# Mutating a nanobody against the sulfurtransferase TusC

The target, TusC from Hahella: MSAKRLLFVFSNSPFGNALGAEGLDAVLAASVFDQDVTLIFQLDGIYQLMKDGDTADIGIKDHRKGFKALEMYGVDTILVDAMDMEARGITESQLAIPAQPVDRTKITETIHQADAIFTF

The starting nanobody: QVQLVESGGGLVQPGGSLRLSCAASGFTVLLHRMYWVRQAPGKGPEWLSHMKPFTGSTKYTDSVKGRFTISRDNAKNTLYLQMNSLKPDDTAVYYCVAKKRWTIDIYYWGQGTQVTVSS

Structure prediction before any mutation:
């Protein structure tokens, strides 16, 4: 039986930084168990990817530290809803973590292929 | 500039072995999800095996599990495929492939190396 496909969806700008940090911890834990992990940022969750001050405000304290943790645990697939970026006037260059803008069709396909989905 | 160069292909008899090499430049094999893909004449590509970035965890398709072994040498920035118990059905062009980090569907491909299993 192949590894589970786990999807971590960040849709909210959480109150304080605990929810963003809890999401990152859950991703790292799943990665230790050799699961296939994909991160999706959509809606206001996109602000969790923004450089500097926005990262601190939405629970990712230092984007370089979070980025290094993802690297060390082999996480290599990070998607962002392109329509939600456009609606918020956000460009790829404003993101602190390299993420692939994808359309809604790709989001839907990714969700349908997931074995479990966790939201934050 | 990203480049993947495969070598080690050739003609081999059924039951034989070959080891393919993939020399990578322009990126670090350790940090990328790496694949071996083969394409037989008249068929679509078959994604045989991959190695997870950093951790090195491996997966194999059923057709090669137990016969093929993917590995890497991080000091040489090189990926390998050890192929044992080769069958005529293994005849194909074998490609080394790297996934672009942080993406779901963007890949860098080598030129491929021909493997022919025939009496």
């Amino acid at each position: 039986m192949s590894a589970k496909r786990l999807l971590f969806v960040f849709s909210n700008s959480p109150f304080g930084n605990a929810l963003g940090a809890e999401g990152l911890d859950a991703v790292l834990a799943a990665s230790v168990f050799d699961q296939d992990v994909t991160l999706i940022f959509q809606l206001d969750g996109i602000y969790q990817l923004m450089k500097d001050g926005d990262t601190a405000d939405i629970g990712i304290k230092d984007h370089r530290k979070g980025f290094k943790a993802l690297e060390m645990y082999g996480v290599d697939t990070i998607l962002v809803d392109a329509m939600d970026m456009e609606a918020r006037g956000i460009t790829e260059s404003q993101l602190a973590i390299p993420a692939q803008p994808v359309d809604r069709t790709k989001i839907t396909e990714t969700i349908h292929q997931a074995d479990a989905i966790f939201t934050f | 500039q990203v480049q993947l160069v495969e070598s080690g292909g050739g003609l081999v008899q059924p039951g034989g072995s070959l080891r393919l090499s993939c020399a990578a430049s322009g990126f670090t094999v350790l940090l990328h999800r790496m694949y071996w893909v083969r394409q037989a004449p008249g068929k679509g590509p078959e994604w045989l095996s991959h190695m997870k970035p950093f951790t090195g965890s491996t997966k194999y398709t059923d057709s090669v599990k137990g016969r093929f072994t993917i590995s890497r040498d991080n000091a040489k920035n090189t990926l390998y495929l050890q192929m044992n118990s080769l069958k005529p059905d293994d005849t194909a062009v074998y490609y080394c492939v790297a996934k672009k980090r942080w993406t779901i569907d963007i890949y860098y491909w080598g030129q491929g190396t021909q493997v022919t299993v025939s009496s």

The site combines the target's strand residues T77, I78, L79 and Q100 with loop residues D34, G74 and D76 and helical residues including E71 and K106. The nanobody's third binding loop, CDR3, pairs its backbone with target D76 and I78, while basic side chains from all three loops meet the site's acidic groups.

Residues are numbered sequentially along each chain, not by an antibody convention. All structures and binding changes here are computed from predicted interfaces, not measured. Each mutant is compared with its parent sequence, the best design up to that point.

## 1. K99→N and T103→Q

As a result of K99→N and T103→Q in CDR3, much predicted affinity is lost. In the parent sequence, K99 forms a salt bridge with target D76 and hydrogen-bonds to its backbone, while T103 rests against target Q100. The mutant cannot be placed reliably. Short, neutral asparagine cannot supply the salt bridge, though either mutation may contribute. Neither is kept.

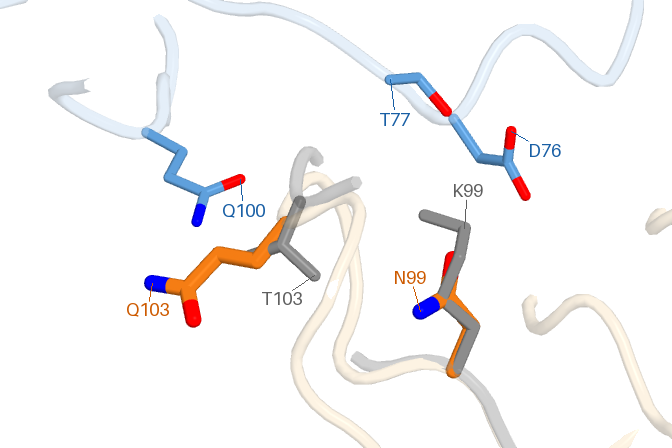
K99→N and T103→Q are overlaid on the parent's pose near target D76, T77 and Q100, with old side chains gray, new ones orange and target residues blue. These views use one predicted model apiece and draw its polar contacts as dashes; the text counts only contacts that most of the models share.

## 2. K99→S and W102→Y

The mutant carrying K99→S and W102→Y is predicted to be a far weaker binder and is discarded. In CDR3, W102 lies against target F67, E71, D76, I78 and P98 and provides the backbone pairing. The new contacts are uncertain, but tyrosine remains aromatic, whereas serine again removes the charge facing target D76, a plausible cause.

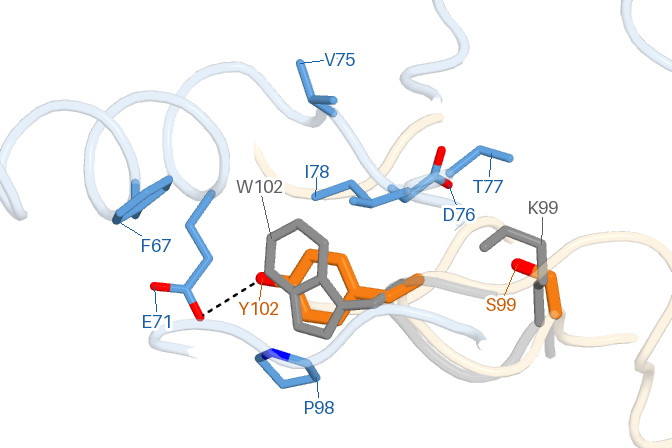
K99→S and W102→Y appear with target residues including F67, D76, I78 and P98.

## 3. T55→I and I106→V

The modelled affinity conferred by T55→I and I106→V trails that of the parent sequence, which is retained. In CDR2, isoleucine preserves threonine's contact with target Y73. In CDR3, the smaller valine gives up a marginal contact with target Q100.

Elsewhere, binder F54 gains contact with target E71, but hydrogen bonds disappear between W102 and target I78 and between D105 and target Q100. A less well seated CDR3 may explain the decline.

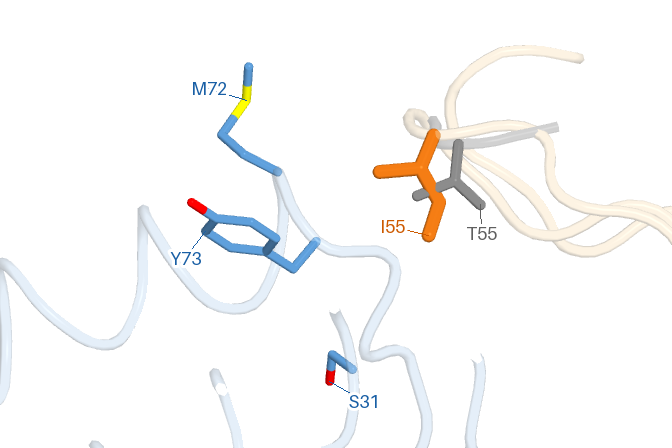
T55→I is shown beside target S31, M72 and Y73.

## 4. K59→M and I104→N

With K59→M and I104→N, computed affinity falls sharply, and the pair is dropped. K59 in CDR2 originally pairs with target D34, and I104 in CDR3 nestles against target T77, L79 and K106. No dependable complex emerges. Methionine removes a charge and asparagine puts a polar amide at a hydrophobic contact, so either could be responsible.

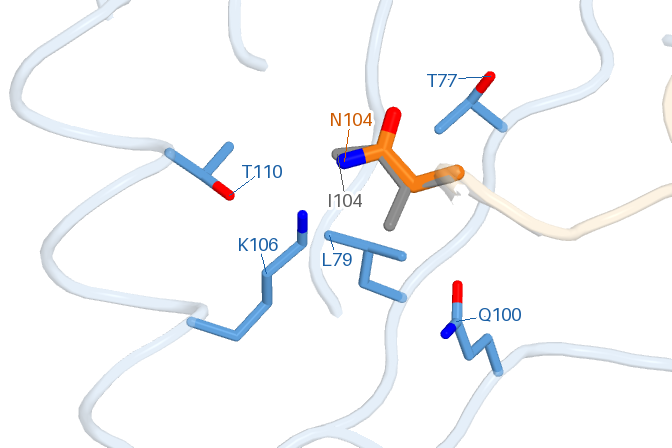
I104→N is shown among target T77, L79, Q100, K106 and T110.

## 5. S57→D and D105→N

S57→D with D105→N makes a much weaker predicted binder, which is set aside. S57 in CDR2 hydrogen-bonds to target D34, while D105 in CDR3 hydrogen-bonds to target Q100 and forms a salt bridge with target K106. Although the mutant's geometry is unresolved, both charge changes look unfavorable: one brings like charges together and the other removes an ion pair.

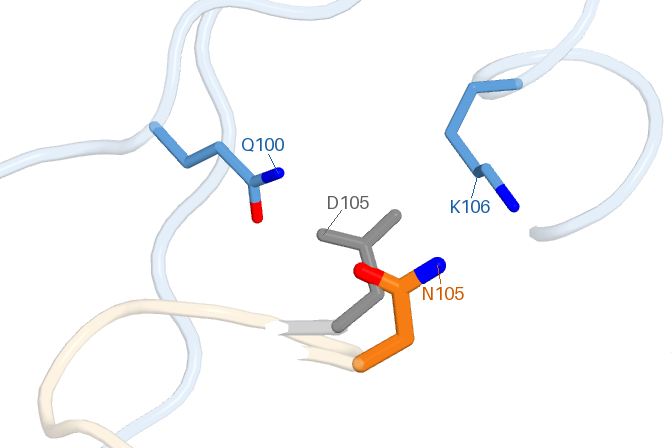
D105→N appears beside target Q100 and K106.

## 6. K59→R and K99→R

The affinity expected from K59→R and K99→R falls below that of the parent sequence, so both lysines stay. They pair with target D34 and D76, respectively. Arginine conserves their charge, yet the mutant has no trustworthy placement. Its larger, flat guanidinium group may fit poorly at one or both positions.

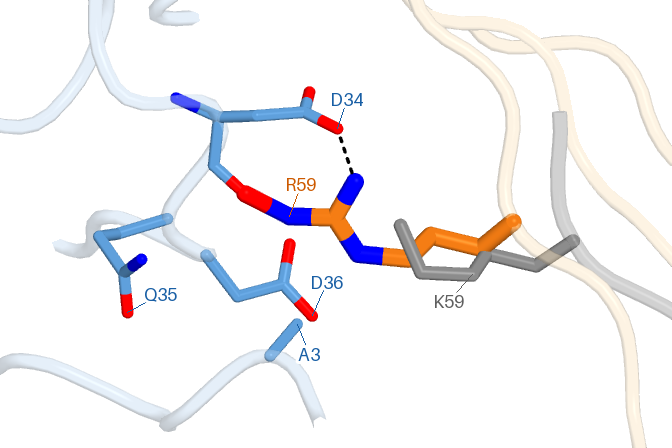
K59→R is shown with target A3, D34, Q35 and D36.

## 7. L31→H and P53→K

L31→H and P53→K cause a large loss of predicted affinity and are not retained. L31 in CDR1 only grazes target E71, whereas P53 in CDR2 sits against target G74 and D76. The new contacts cannot be established, but exchanging a compact, rigid proline for flexible lysine could disturb the loop's fit.

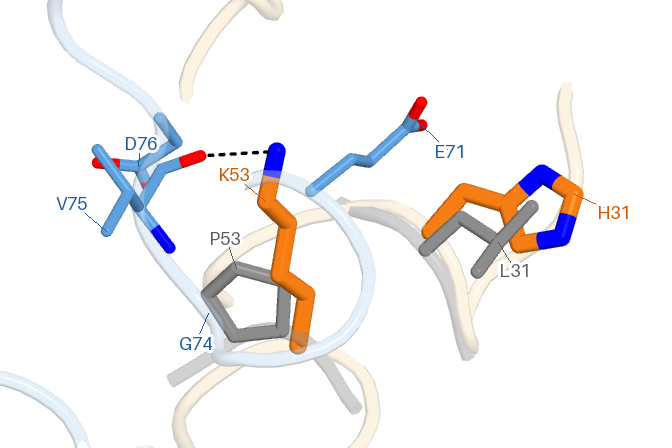
L31→H and P53→K appear with target E71, G74, V75 and D76.

## 8. T103→S and I104→Y

The mutant with T103→S and I104→Y is modelled as a far weaker binder and is discarded. Its position on the target is uncertain. Serine removes a methyl group beside target Q100, and tyrosine may be too bulky for the space isoleucine occupies against target T77, L79 and K106.

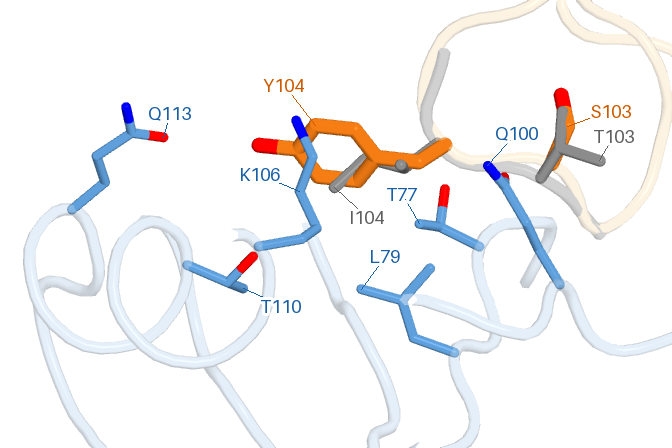
T103→S and I104→Y are shown with target residues including T77, L79, Q100 and K106.

## 9. R33→E and S57→D

The computed affinity conferred by R33→E and S57→D lies far below that of the parent sequence, which stands. R33 in CDR1 originally forms a salt bridge with target D76, and S57 bonds to target D34. No reliable arrangement is found, plausibly because both mutations set a carboxylate opposite another carboxylate.

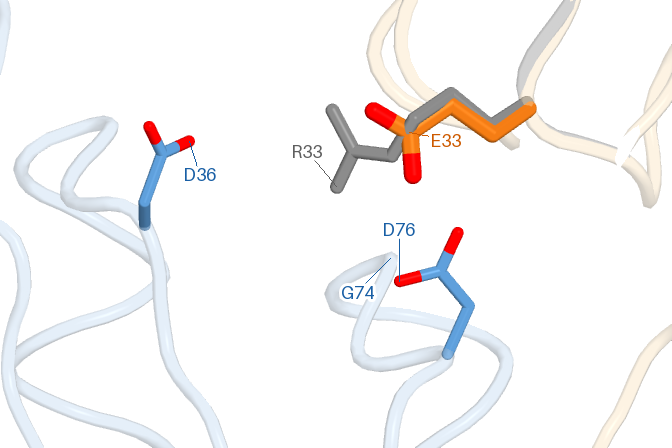
R33→E is overlaid on the parent's pose near target D36, G74 and D76.

## 10. F54→K and W102→R

As a result of F54→K and W102→R, predicted affinity drops steeply, and neither is kept. F54 in CDR2 leans on target M72, and W102 covers a patch that includes target I78 and P98. The mutant's contacts are unresolved, but flexible, charged side chains are probably poor substitutes for rings on these nonpolar surfaces.

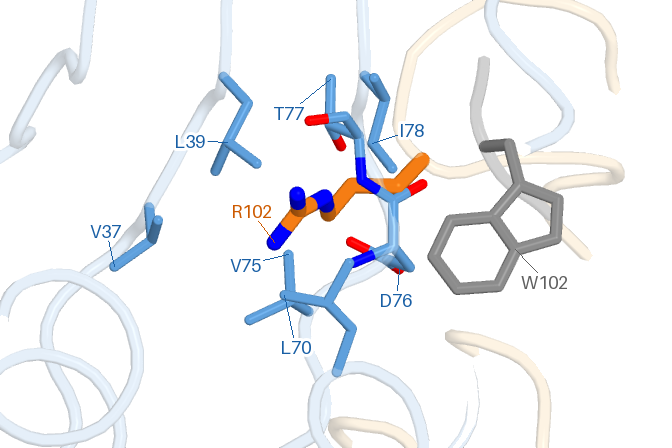
W102→R is overlaid on the parent's pose near target residues including L70, V75, D76 and I78.

## 11. F54→I and K59→H

The mutant carrying F54→I and K59→H is a stronger predicted binder and becomes the parent sequence. Position 54 shifts its contact from target M72 to G74. H59 gives up the salt bridge and only brushes target A3 and D34.

Meanwhile, binder K52 gains a hydrogen bond to the backbone of target D34 and a salt bridge with target D36. These indirect gains may outweigh the lost ion pair, although neither mutation can be credited alone.

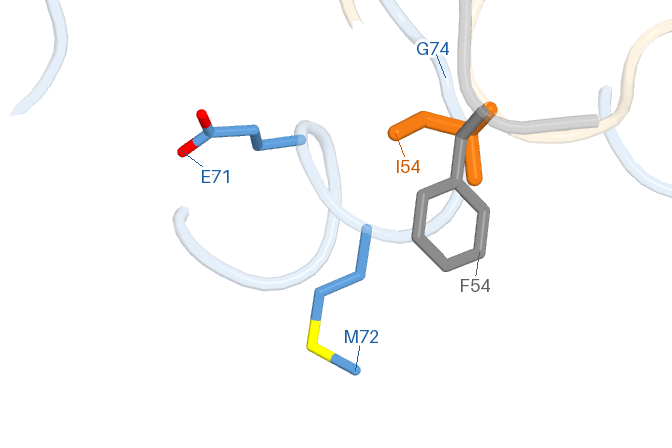
F54→I is shown beside target E71, M72 and G74.

## 12. P53→Y and I104→T

The modelled affinity with P53→Y and I104→T falls far short of the new parent sequence's, and the pair is dropped. The mutant cannot be positioned with confidence. Tyrosine may crowd proline's place against target G74 and D76, while threonine offers less nonpolar surface than isoleucine to target T77, L79, K106 and T110.

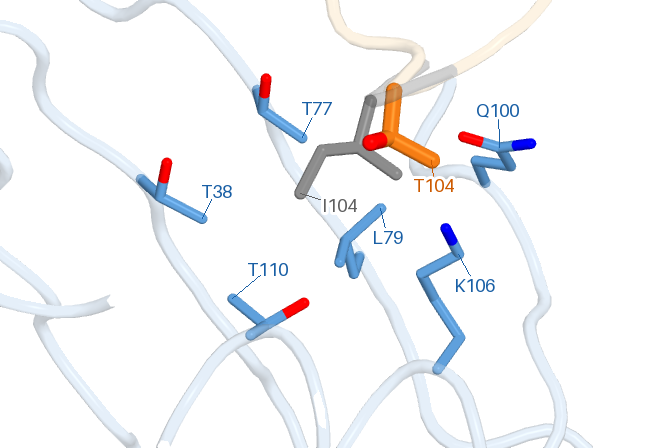
I104→T appears with target residues including T77, L79, K106 and T110.

## 13. I104→Y and I106→L

With I104→Y and I106→L, much of the expected affinity is lost, and both are discarded. No dependable contacts can be assigned. In the parent sequence, binder I106 merely skims target Q100, whereas I104 is closely engaged around target L79. Together with mutant 8, this points to tyrosine's bulk without isolating it.

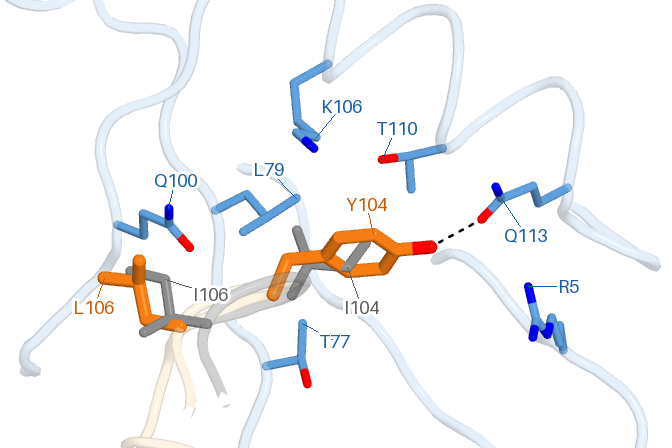
I104→Y and I106→L are shown with target residues including L79, Q100, K106 and T110.

## 14. K99→I and D105→G

K99→I with D105→G yields a far weaker binder in the model and is not kept. In the parent sequence, K99 engages target D76 and now T77, while D105 engages target Q100 and K106. The mutant's placement is uncertain, as might follow from replacing both with side chains that form neither salt bridges nor hydrogen bonds.

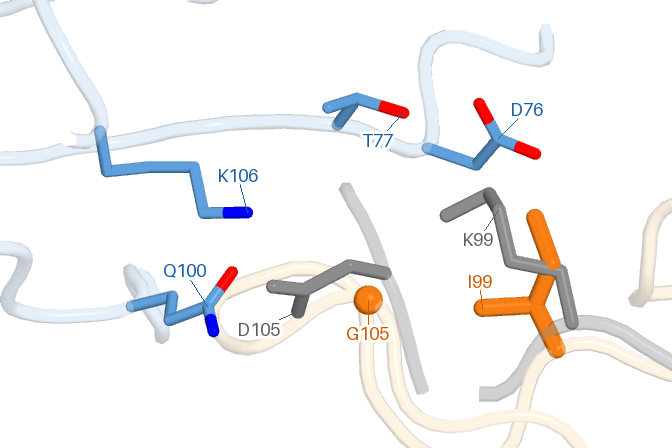
K99→I and D105→G are overlaid on the parent's pose near target D76, T77, Q100 and K106.

## 15. T55→R and W102→Y

The predicted affinity conferred by T55→R and W102→Y exceeds that of the parent sequence, and both are carried forward. R55 rests against target V32, replacing threonine's faint contact with target Y73. Y102 no longer lies against target E71, but preserves the backbone pairing and the contacts with target D76, I78 and P98. Binder K52 loses a hydrogen bond to the backbone of target Q35.

Arginine's reach may help, but the two effects are not separated. Since tyrosine is tolerated here, K99→S becomes the likelier cause of the loss in mutant 2.

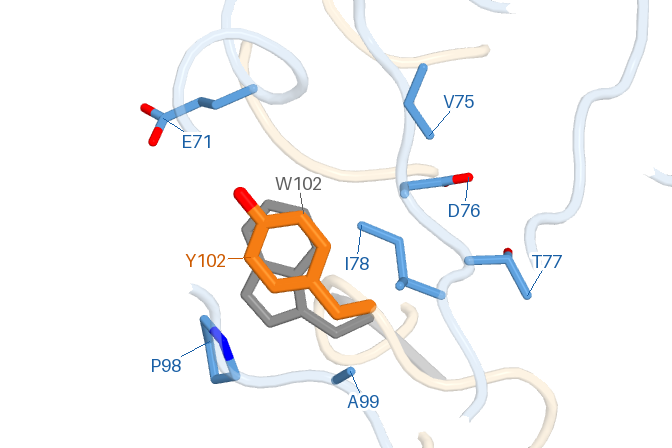
W102→Y appears with target residues including E71, D76, I78 and P98.

## 16. P53→G and T103→S

As a result of P53→G and T103→S, computed affinity declines greatly, and neither is retained. Glycine loses proline's contacts with target G74 and D76 and may loosen CDR2. Serine exchanges threonine's firm contact with target Q100 for glancing ones with target D76, T77 and Q100. Both replacements appear too small to maintain the fit.

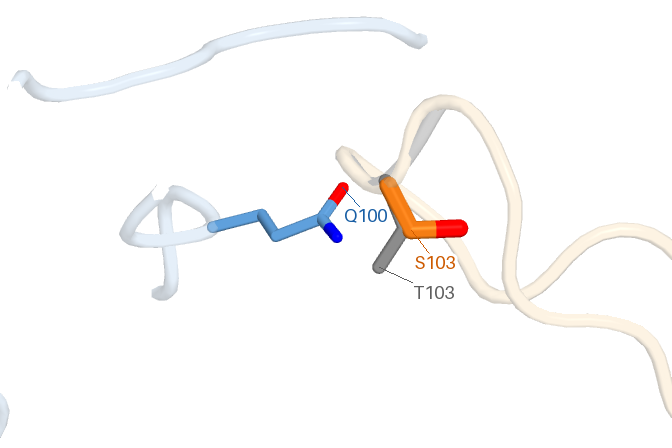
T103→S is shown beside target Q100.

## 17. K52→D and T58→I

The mutant with K52→D and T58→I in CDR2 is predicted to bind far more weakly and is discarded. D52 loses lysine's bonds to target D34 and D36, while position 58 makes no lasting contact before or after.

Binder R55 gains a hydrogen bond to the backbone of target S31, and S57 settles against target D34, but target D76 loses its salt bridge with binder R33 and its close fit against binder K99. Charge reversal beside the acidic patch is the likeliest explanation.

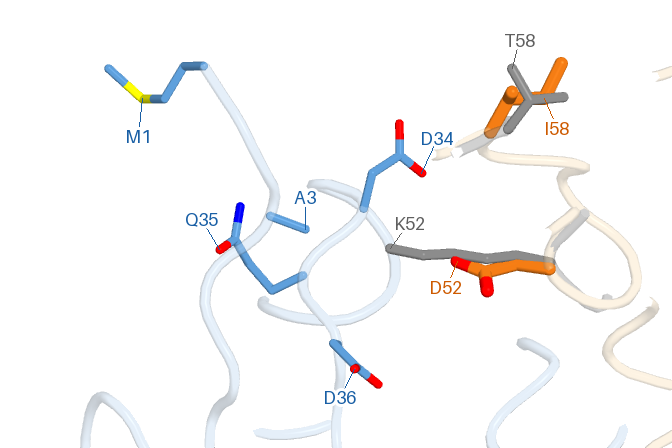
K52→D and T58→I appear with target M1, A3, D34, Q35 and D36.

## The resulting design

The best design combines F54→I, T55→R, K59→H and W102→Y. It is predicted to bind far better than the starting nanobody, with moderate confidence in the modelled interface.

Its sequence: QVQLVESGGGLVQPGGSLRLSCAASGFTVLLHRMYWVRQAPGKGPEWLSHMKPIRGSTHYTDSVKGRFTISRDNAKNTLYLQMNSLKPDDTAVYYCVAKKRYTIDIYYWGQGTQVTVSS

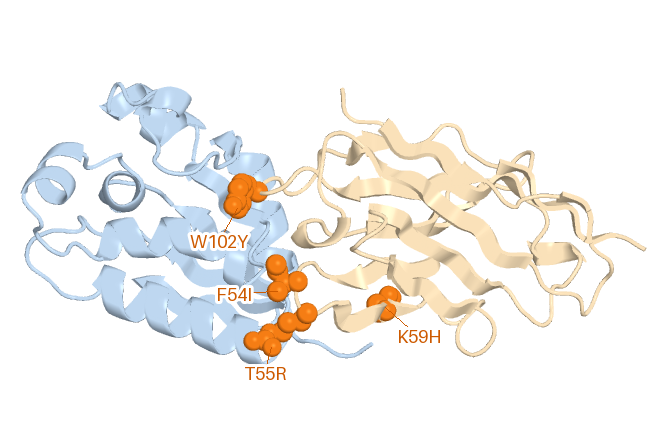
The final complex shows the target in pale blue and the nanobody in pale orange, with the mutated side chains as orange spheres.

## What TusC wants from a binder

The predictions favor positive charges opposite the acidic surface: binder K52 at target D34 and D36, R33 at target D36 and D76, K99 at target D76, and R101 at target E71. Binder D105 supplies the complementary charge for target K106.

They also favor a closely fitted CDR3, with an aromatic residue at 102 whose backbone pairs with target D76 and I78, threonine at 103, and isoleucine at 104 against target L79. In CDR2, they favor keeping P53 and S57, while positions 54, 55 and 59 offer room for change.

Because the mutations come in pairs, rules for single positions remain inferences. With that caution, the predictions argue against acidic residues at binder positions 33, 52 and 57, replacing P53 or K99, neutralizing D105, arginine at 102, and polar or bulky aromatic side chains at 104.